# An antibody Fv against an archaeal MOSC domain-containing protein

The target is a MOSC domain-containing protein from Archaea: MKDMQGSIVGLFASPTGGVPKRFVEHLQVTFNGCIGDRQNDRKHHGGPSRAVCLLTSDVLEELRAEGHPIEGGTTGENMLIAGIPRTLLDVGAVIKTKDVTLRITSDAPPCKTIKASFVDGRFKSLSHKREAQTTRWYAEVLKEGTLHTNEAIHIEPIN

Starting Fv, with heavy (HC) and light (LC) chains each numbered sequentially: VH: QVQLQQPGAELVKPGTSMKLSCKASGYFFLLYAMHWVKQRPGQGLEWIGMIILTSGKTKYNENFKSKATLTVDKSSSTAYMQFSSLTSEDSAVYYCVRFASIVPGGPYHFDYWGQGTTLTVSS VL: DIVLTQSPASLAVSLGQRATISCRASESLEQNGRNSLHWYQQKPGQPPKLLIFRASNRQSGIPVRFSGSGSRTDFTLTINPVEADDVATYYCHQDFRYPSTFGSGTKLEIK

Co-folded model of the target and the binder:
């Protein structure tokens, strides 16, 4: 009863890399990444510690309210989630679905590959450094499986 | 069943403050933003603003910034719009509207409107 | 602010015929091949009802005789064939950029 519950509102992948990533109804997740998704910068955006990129819909909507032409998948995220306070997402948070378990490993600093989604290319507006929790997150995979759009998620508290 | 429940009518005097409610049921309230729209009788639709339900952050149409304040009570799944200093020009129907997050290629399946509150400001 | 210009303001169509409603935006509503232009139907005493989202996608439960087309700045709602239940006012709406804006409406009547 203490776990926070939300929902997957969008899943995204790009087999050729780059942004925007395309909406998919389901996304297979392995320890090394998302099947059908290619990450442009494996040093900063890929590998087992960065297997899944997450964003919350409230951050997306806030950036849209600031005038950025942003939508799901345009920031390079694989997984767009809603219904939870963004303050519950930080390094070490565990996110569970029926088939998949993820753990947040770091914030995902913005890079120039997403700049087209921002007014005047100001992609650093999506930055933990600029405003706490106004960021994408990288996660490692603890349990492989398939994610589904509209599926419930649970966030285990840190501590 | 999704419902956005609004009072049907409110009659108030000029110069008063008033809070309109929009009670949501039948879905997970925090998944969406809540928007508010004004419609004068026989006229078009005017966007007032929106509130992000998890954070309470808002965006207003400049024409309504000094008139309306949007808030939310998460525990009761209720969104509110408060008016400052009503005039006869505020007489209109006011809708709360649920908008889904923008997901390219996905369904746009949560754009549901309340029935509206008819506000009459009589002098 | 993005201005949406609807035409015509009113339209009378015989049962079984085609109705065509135009919406023109003051700037492009397109990003990544998708257009943030939506169509609503409103009957007297009722809230607006979503018909078409993102220019051409029919909302669940909407009859196939409603269709949307267009891109960038020029959009069309088509009702074919028109039925008696279609008497209403139709609005286009953009949420590409805040403030969100609506067209002035097109009143459809049966002649």
């Amino acid at each position: 009863m203490k776990d926070m519950q939300g929902s997957i509102v969008g899943l995204f992948a790009s087999p050729t890399g780059g942004v925007p990533k395309r909406f998919v109804e389901h996304l297979q997740v392995t320890f090394n990444g998302c099947i059908g998704d290619r990450q442009n910068d494996r040093k900063h955006h890929g590998g087992p510690s960065r297997a899944v990129c997450l964003l919350t819909s409230d951050v997306l909507e806030e950036l849209r309210a600031e005038g950025h032409p942003i939508e799901g998948g345009t920031t390079g995220e694989n997984m767009l989630i809603a219904g939870i306070p963004r303050t519950l997402l930080d390094v070490g948070a565990v996110i569970k679905t029926k088939d998949v378990t993820l753990r947040i490993t770091s914030d995902a600093p913005p890079c120039k590959t997403i700049k087209a989604s921002f007014v005047d290319g100001r992609f650093k507006s999506l930055s933990h450094k600029r405003e706490a929790q106004t960021t994408r997150w990288y996660a490692e995979v603890l349990k492989e499986g398939t994610l589904h759009t509209n599926e419930a998620i649970h966030i285990e508290p840190i501590n | 069943q999704v419902q956005l429940q609004q009072p049907g009518a409110e009659l108030v005097k000029p110069g008063t403050s008033m809070k309109l409610s929009c009670k949501a049921s039948g879905y997970f309230f925090l998944l969406y933003a809540m928007h508010w729209v004004k419609q004068r009788p026989g006229q078009g639709l005017e966007w007032i603003g929106m509130i992000i339900l998890t954070s309470g952050k808002t965006k207003y149409n400049e024409n309504f910034k000094s008139k309306a304040t949007l808030t939310v009570d998460k525990s009761s799944s209720t969104a509110y719009m408060q008016f400052s200093s009503l005039t006869s020009e505020d007489s209109a129907v006011y809708y709360c509207v649920r908008f889904a997050s923008i997901v390219p290629g996905g369904p746009y399946h949560f754009d549901y409107w309340g029935q509206g509150t008819t506000l009459t400001v009589s002098s | 602010d993005i201005v949406l210009t609807q035409s015509p303001a009113s339209l009378a169509v015989s049962l079984g015929q085609r109705a065509t409603i135009s919406c023109r935006a003051s700037e492009s509503l397109e990003q990544n091949g998708r257009n943030s232009l939506h169509w609503y139907q409103q009957k007297p005493g009722q809230p607006p009802k979503l018909l078409i989202f993102r220019a051409s996608n029919r909302q669940s439960g909407i009859p196939v005789r409603f269709s949307g087309s267009g891109s960038r700045t020029d959009f069309t709602l088509t009702i074919n064939p028109v039925e008696a239940d279609d008497v209403a006012t139709y609005y286009c709406h953009q949420d590409f950029r805040y403030p969100s804006t609506f067209g002035s409406g097109t009143k459809l009547e049966i002649k």

All structures and changes in binding described here are computed predictions, not measurements.

## 1. HC L31V

HC L31, in CDR-H1, rests against target S7 and A82. The predicted affinity conferred by L31V exceeds that of the starting design, and this variant becomes the reference. Valine keeps both partners, so the contacts do not explain the gain; a shorter side chain may simply fit more easily.

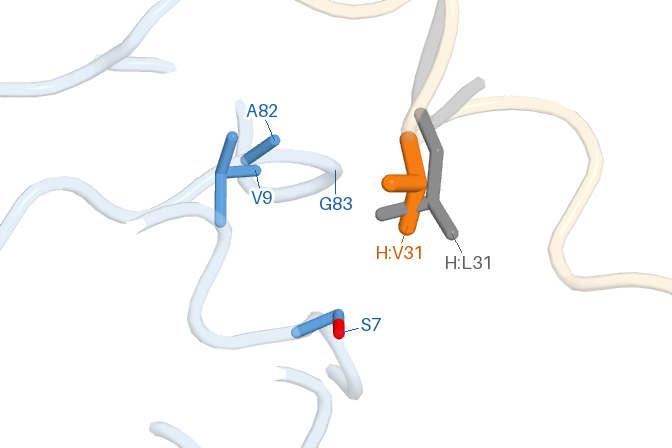
HC L31V beside target S7, V9, A82 and G83, with the old side chain gray, the new one orange and target residues blue. Dashes in these pictures mark polar contacts in a single prediction; the text goes by what most predictions agree on, which may be fewer bonds.

## 2. HC L30I and F99N; LC D95K and F96N

HC L30 contacts target G83, and HC F99 grazes E61. In CDR-L3, the LC D95 backbone hydrogen-bonds to target R64, which LC F96 brushes. One would expect this variant to bind far more weakly than the reference, which stands.

LC K95 keeps the bond but brings a positive charge near R64, while HC I102 loses its hold on target E71 and G72. Repulsion is a plausible contributor, though no mutation is isolated.

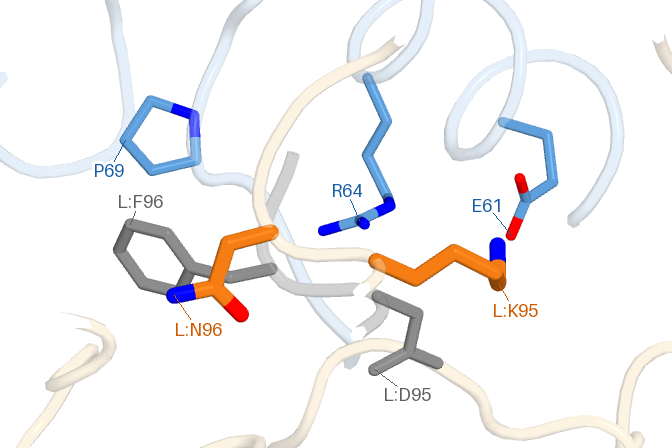
LC D95K and F96N with target E61, R64 and P69.

## 3. HC F99H

HC F99, in CDR-H3, only just reaches target E61. Seemingly, the F99H variant's predicted affinity is about the same as that of the reference, and phenylalanine stays. Histidine makes the same marginal contact, suggesting that little depends on which ring sits here.

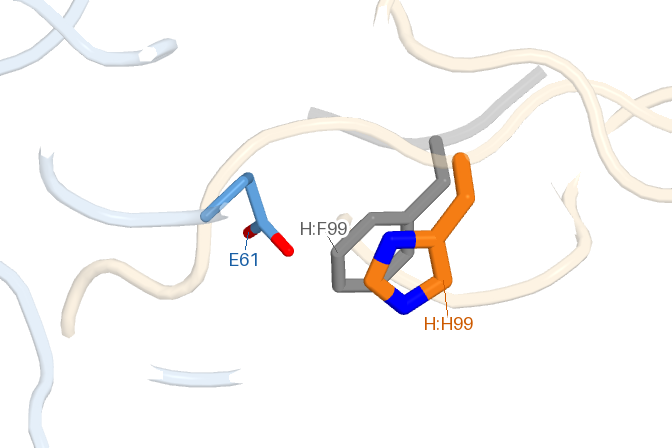
HC F99H beside target E61.

## 4. HC V31N and P104Y; LC N32L and R97Y

HC V31 lies against target S7 and A82, and HC P104 against E71 and G72. LC N32 meets target P20, while LC R97 skims R64. The modelled affinity conferred by these mutations trails that of the reference, and the set is dropped.

The Fv shifts: HC N31 hydrogen-bonds to target S7 and G83, HC Y104 reaches P20, R22 and T74, LC L32 stays on P20, and LC Y97 meets G67 and V119. These contacts do not explain the decline, although burying a polar group at HC 31 could be costly.

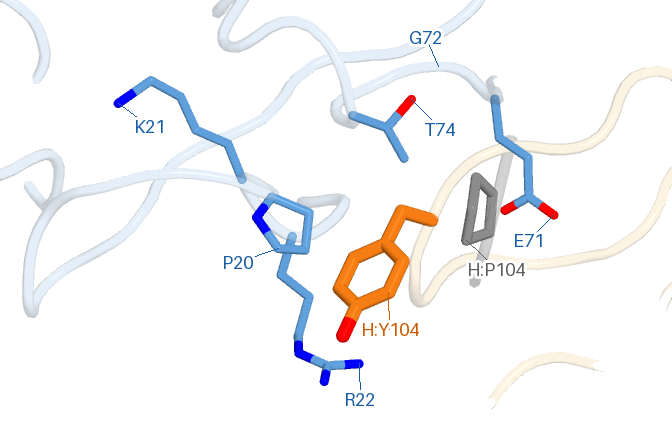
HC P104Y among target P20, R22, E71, G72 and T74.

## 5. HC S101A

HC S101, in CDR-H3, hydrogen-bonds to target E61. One would expect the S101A variant to bind about as tightly as the reference, which is retained. Alanine trades the bond for faint contacts with target S57, L60, E61 and L80. The bond probably contributes little net energy, as is common when water competes.

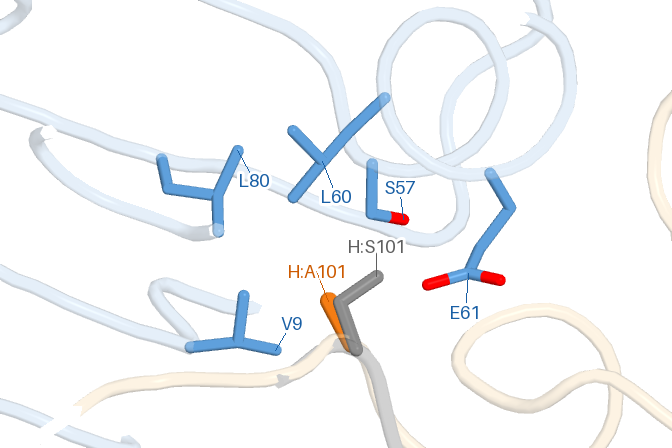
HC S101A with target V9, S57, L60, E61 and L80.

## 6. HC P104Y

HC P104, the CDR-H3 proline against target E71 and G72, now changes alone. The computed affinity conferred by P104Y exceeds that of the reference, and the mutation is carried forward.

Tyrosine lies against target P20 and R22, and its main chain hydrogen-bonds to those of F23 and G72. Proline restricts the backbone and lacks an amide hydrogen, so its removal may matter more than the added ring. Variant 4 apparently masks this benefit.

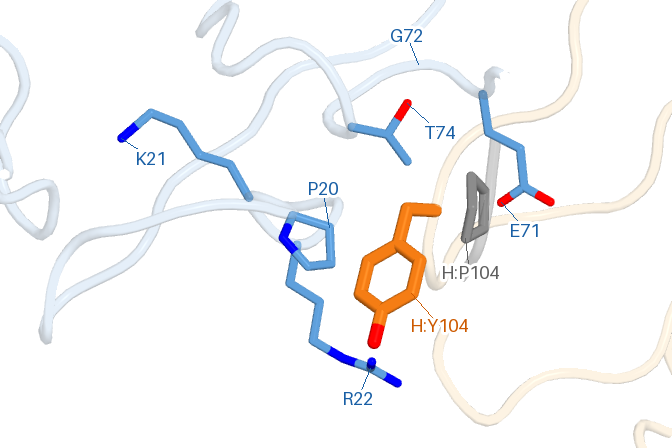
HC P104Y with target P20, K21, R22, E71, G72 and T74.

## 7. HC S55T

HC S55, in CDR-H2, lightly touches target E62. The S55T variant's affinity seems, by prediction, about level with that of the reference, so serine remains. Threonine settles against target D58, presumably adding too little buried surface to matter.

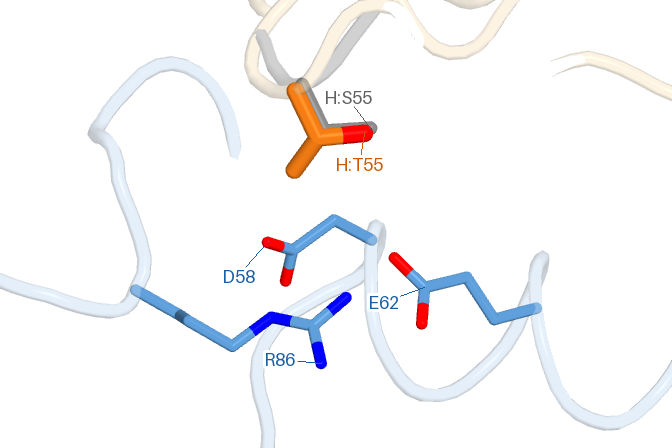
HC S55T near target D58, E62 and R86.

## 8. HC S101P and I102K; LC Q31F and N32Y

HC S101 bonds to target E61, while HC I102 contacts E71 and the G72 backbone. In CDR-L1, LC Q31 touches target P69 and bonds to the A116 backbone, and LC N32 meets P20. One would expect this variant to bind more tightly than the reference, and all four mutations are kept.

HC P101 fits against target V9 and S57. HC K102 keeps the G72 bond and, despite nearby R64, forms a salt bridge with target E71 as LC R34 loses its own. LC F31 covers target P69, I70, T74 and S117; LC Y32 contacts P20 and T74 and hydrogen-bonds to S117. Charge pairing and broader aromatic packing may both help, but their shares cannot be separated.

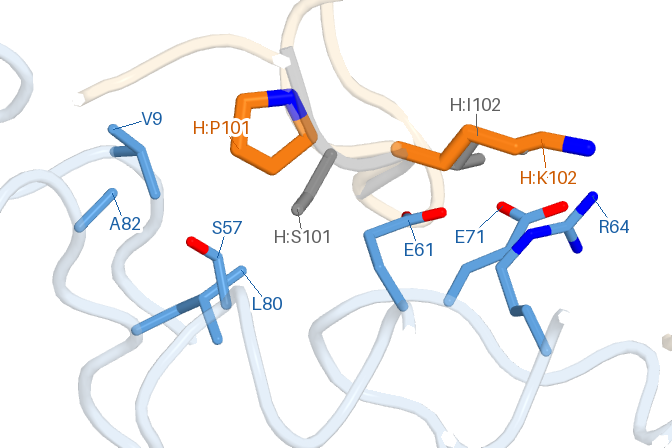
HC I102K and S101P with target V9, S57, E61, R64 and E71.

## 9. HC F28H, V31Y and P107L; LC Y32L

HC F28 covers target Q5 and G6, HC V31 touches A82, and HC P107 touches F23. LC Y32 engages target P20, T74 and S117. The predicted affinity conferred by these mutations trails far behind that of the reference, and they are discarded.

In a shifted pose, HC H28 has no stable partner, HC Y31 spreads over target G6, S7, A82 and G83, and HC L107 moves to E71. LC L32 cannot make tyrosine's bonds to target S117. Their loss, and extra bulk at HC 31, are plausible causes.

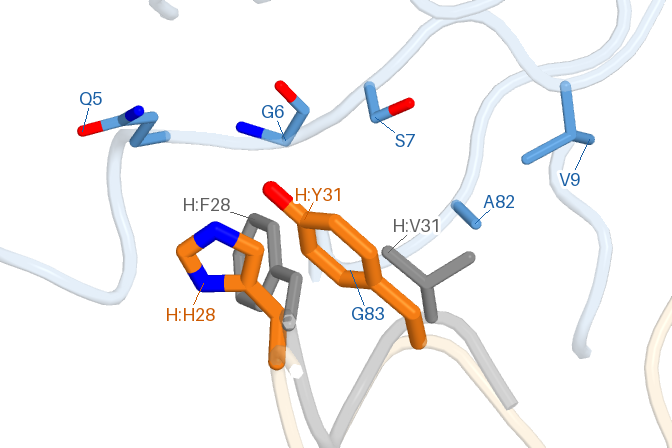
HC V31Y and F28H with target Q5, G6, S7, A82 and G83.

## 10. HC I52V; LC R34I, S36T and R97F

HC I52 spans target D58, E61 and E62. LC R34 sits near target R22, LC S36 grazes E71, and LC R97 bonds to the G67 backbone. Seemingly, this variant's modelled affinity is about that of the reference, which stays.

HC V52 retains only target D58, LC I34 loses contact, LC T36 still grazes E71, and LC F97 meets P69. Relief of repulsion from target R22 may offset the lost packing.

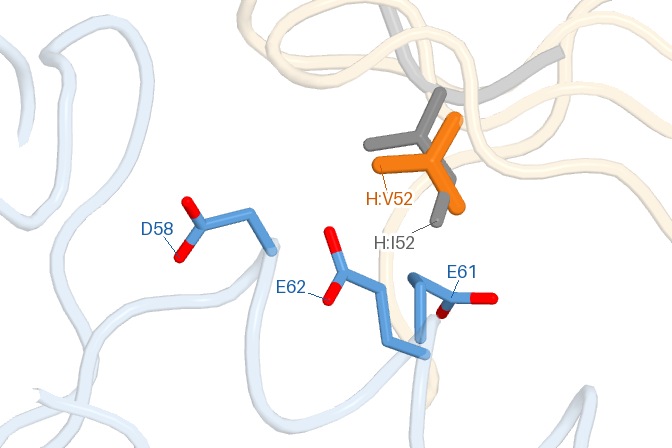
HC I52V beside target D58, E61 and E62.

## 11. HC M50I

HC M50, in CDR-H2, makes glancing contact with target E61 and A65. The computed affinity conferred by M50I roughly equals that of the reference, and methionine is kept. Isoleucine brushes only E61, consistent with a peripheral position that accepts either hydrophobic residue.

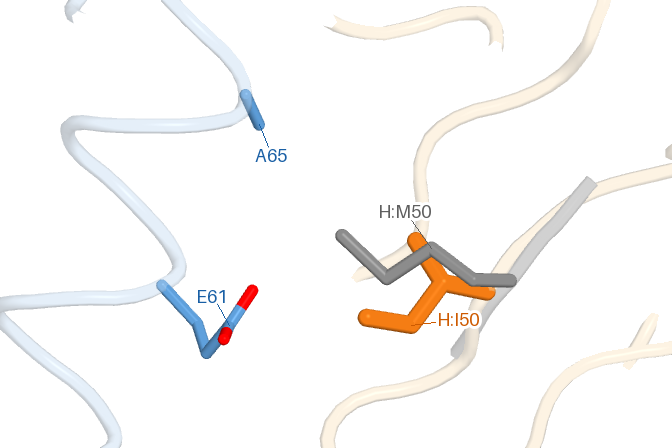
HC M50I near target E61 and A65.

## 12. HC P107A

HC P107, in CDR-H3, leans on target F23. One would expect the P107A variant to bind about as tightly as the reference, which is unchanged. Alanine has no lasting contact. Either the F23 contact is minor, or new salt bridges, from HC K57 to target E131 and LC R54 to target E71, compensate.

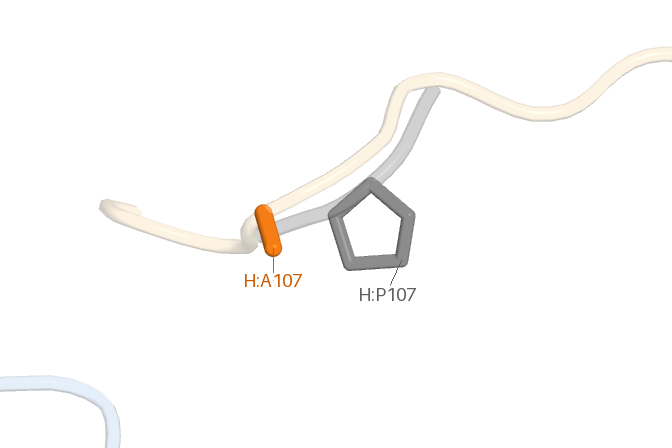
HC P107A, with the old binder laid onto the new pose and no target residue close enough to draw.

## 13. HC F28V, V103I and Y104W; LC D95S

HC F28 contacts target Q5 and G6, HC V103 contacts F12 and F23, and HC Y104 lies on P20 and T74. LC D95 bonds through its backbone to target R64. This variant's predicted affinity appears much the same as that of the reference, and it is not adopted.

HC I103 and W104 preserve their predecessors' packing, and LC S95 keeps the backbone bond, while HC V28 merely grazes target Q5. The largely conserved contacts probably account for the tolerance.

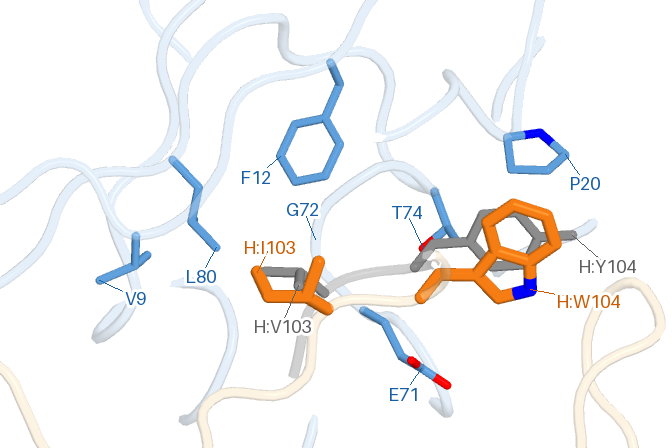
HC Y104W and V103I with target F12, P20, E71, G72 and T74.

## 14. HC V31F, I52R, P101T and Y104R

HC V31 touches target A82, HC I52 the acidic trio D58, E61 and E62, HC P101 both V9 and S57, and HC Y104 both P20 and T74. One would expect this variant to bind far more weakly than the reference, which stands.

No reliable binding geometry emerges, so contacts cannot explain the result. Altering four packing positions across all three HC loops may disrupt the overall fit.

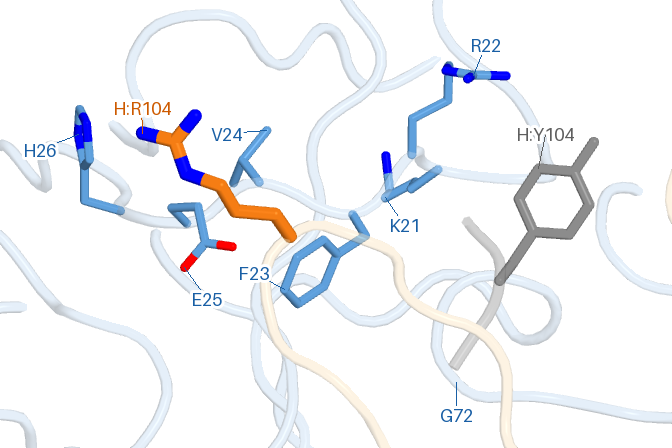
HC Y104R, with the variant laid onto the earlier design's pose, near target K21, R22, F23, E25 and G72.

## 15. HC Y104D

HC Y104 rests on target P20 and T74 and shares backbone bonds with F23 and G72. Seemingly, the Y104D variant's computed affinity is about the same as that of the reference, and tyrosine stays.

Aspartate loses those interactions and approaches the like-charged target E71, so local contacts do not explain the tolerance. A salt bridge gained between HC K57 and target E131 may compensate. In this background, the ring appears dispensable.

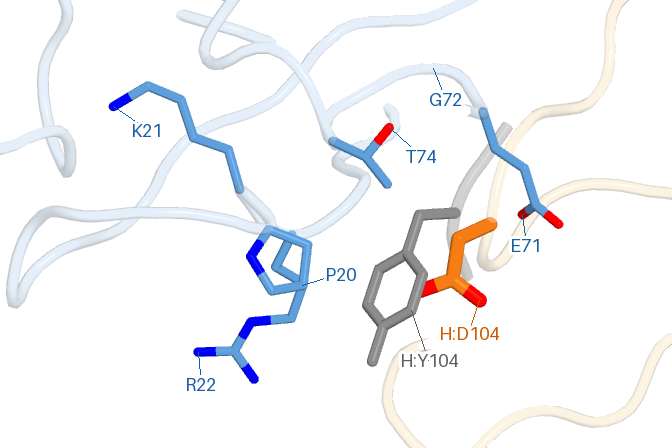
HC Y104D with target P20, R22, E71, G72 and T74.

## The final design and what the target favors

The best design is variant 8, carrying HC L31V, S101P, I102K and P104Y with LC Q31F and N32Y. Its interface is confidently modelled, and its predicted binding is far better than that of the starting Fv.

Final sequences: VH: QVQLQQPGAELVKPGTSMKLSCKASGYFFLVYAMHWVKQRPGQGLEWIGMIILTSGKTKYNENFKSKATLTVDKSSSTAYMQFSSLTSEDSAVYYCVRFAPKVYGGPYHFDYWGQGTTLTVSS VL: DIVLTQSPASLAVSLGQRATISCRASESLEFYGRNSLHWYQQKPGQPPKLLIFRASNRQSGIPVRFSGSGSRTDFTLTINPVEADDVATYYCHQDFRYPSTFGSGTKLEIK

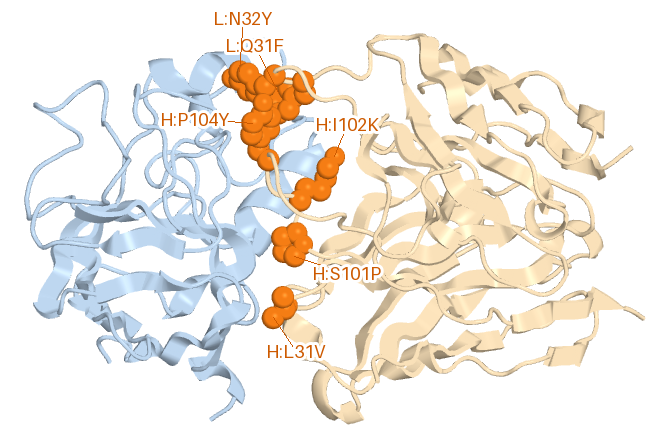
The final complex, with the target pale blue, the binder pale orange and side chains that differ from the start as orange spheres.

The predictions favor an interface carried by CDR-H3 and CDR-L1: proline at HC 101 against target V9 and S57, lysine at HC 102 paired with E71, and aromatics at LC 31 and 32 over P20, P69, T74 and S117. These four are supported only as a group. Single mutations support compact valine at HC 31 and tyrosine over proline at HC 104, where tryptophan and aspartate are later tolerated. Aliphatic residues suit HC 103, against target F12 and F23, and HC 52, beside target D58.

Modest changes at HC 50, 55, 99 and 107 make little predicted difference. Bulky or polar residues at HC 31, lysine at LC 95 near target R64, and leucine at LC 32 appear only in variants predicted to bind more weakly, so the predictions favor avoiding them, although none is tested alone.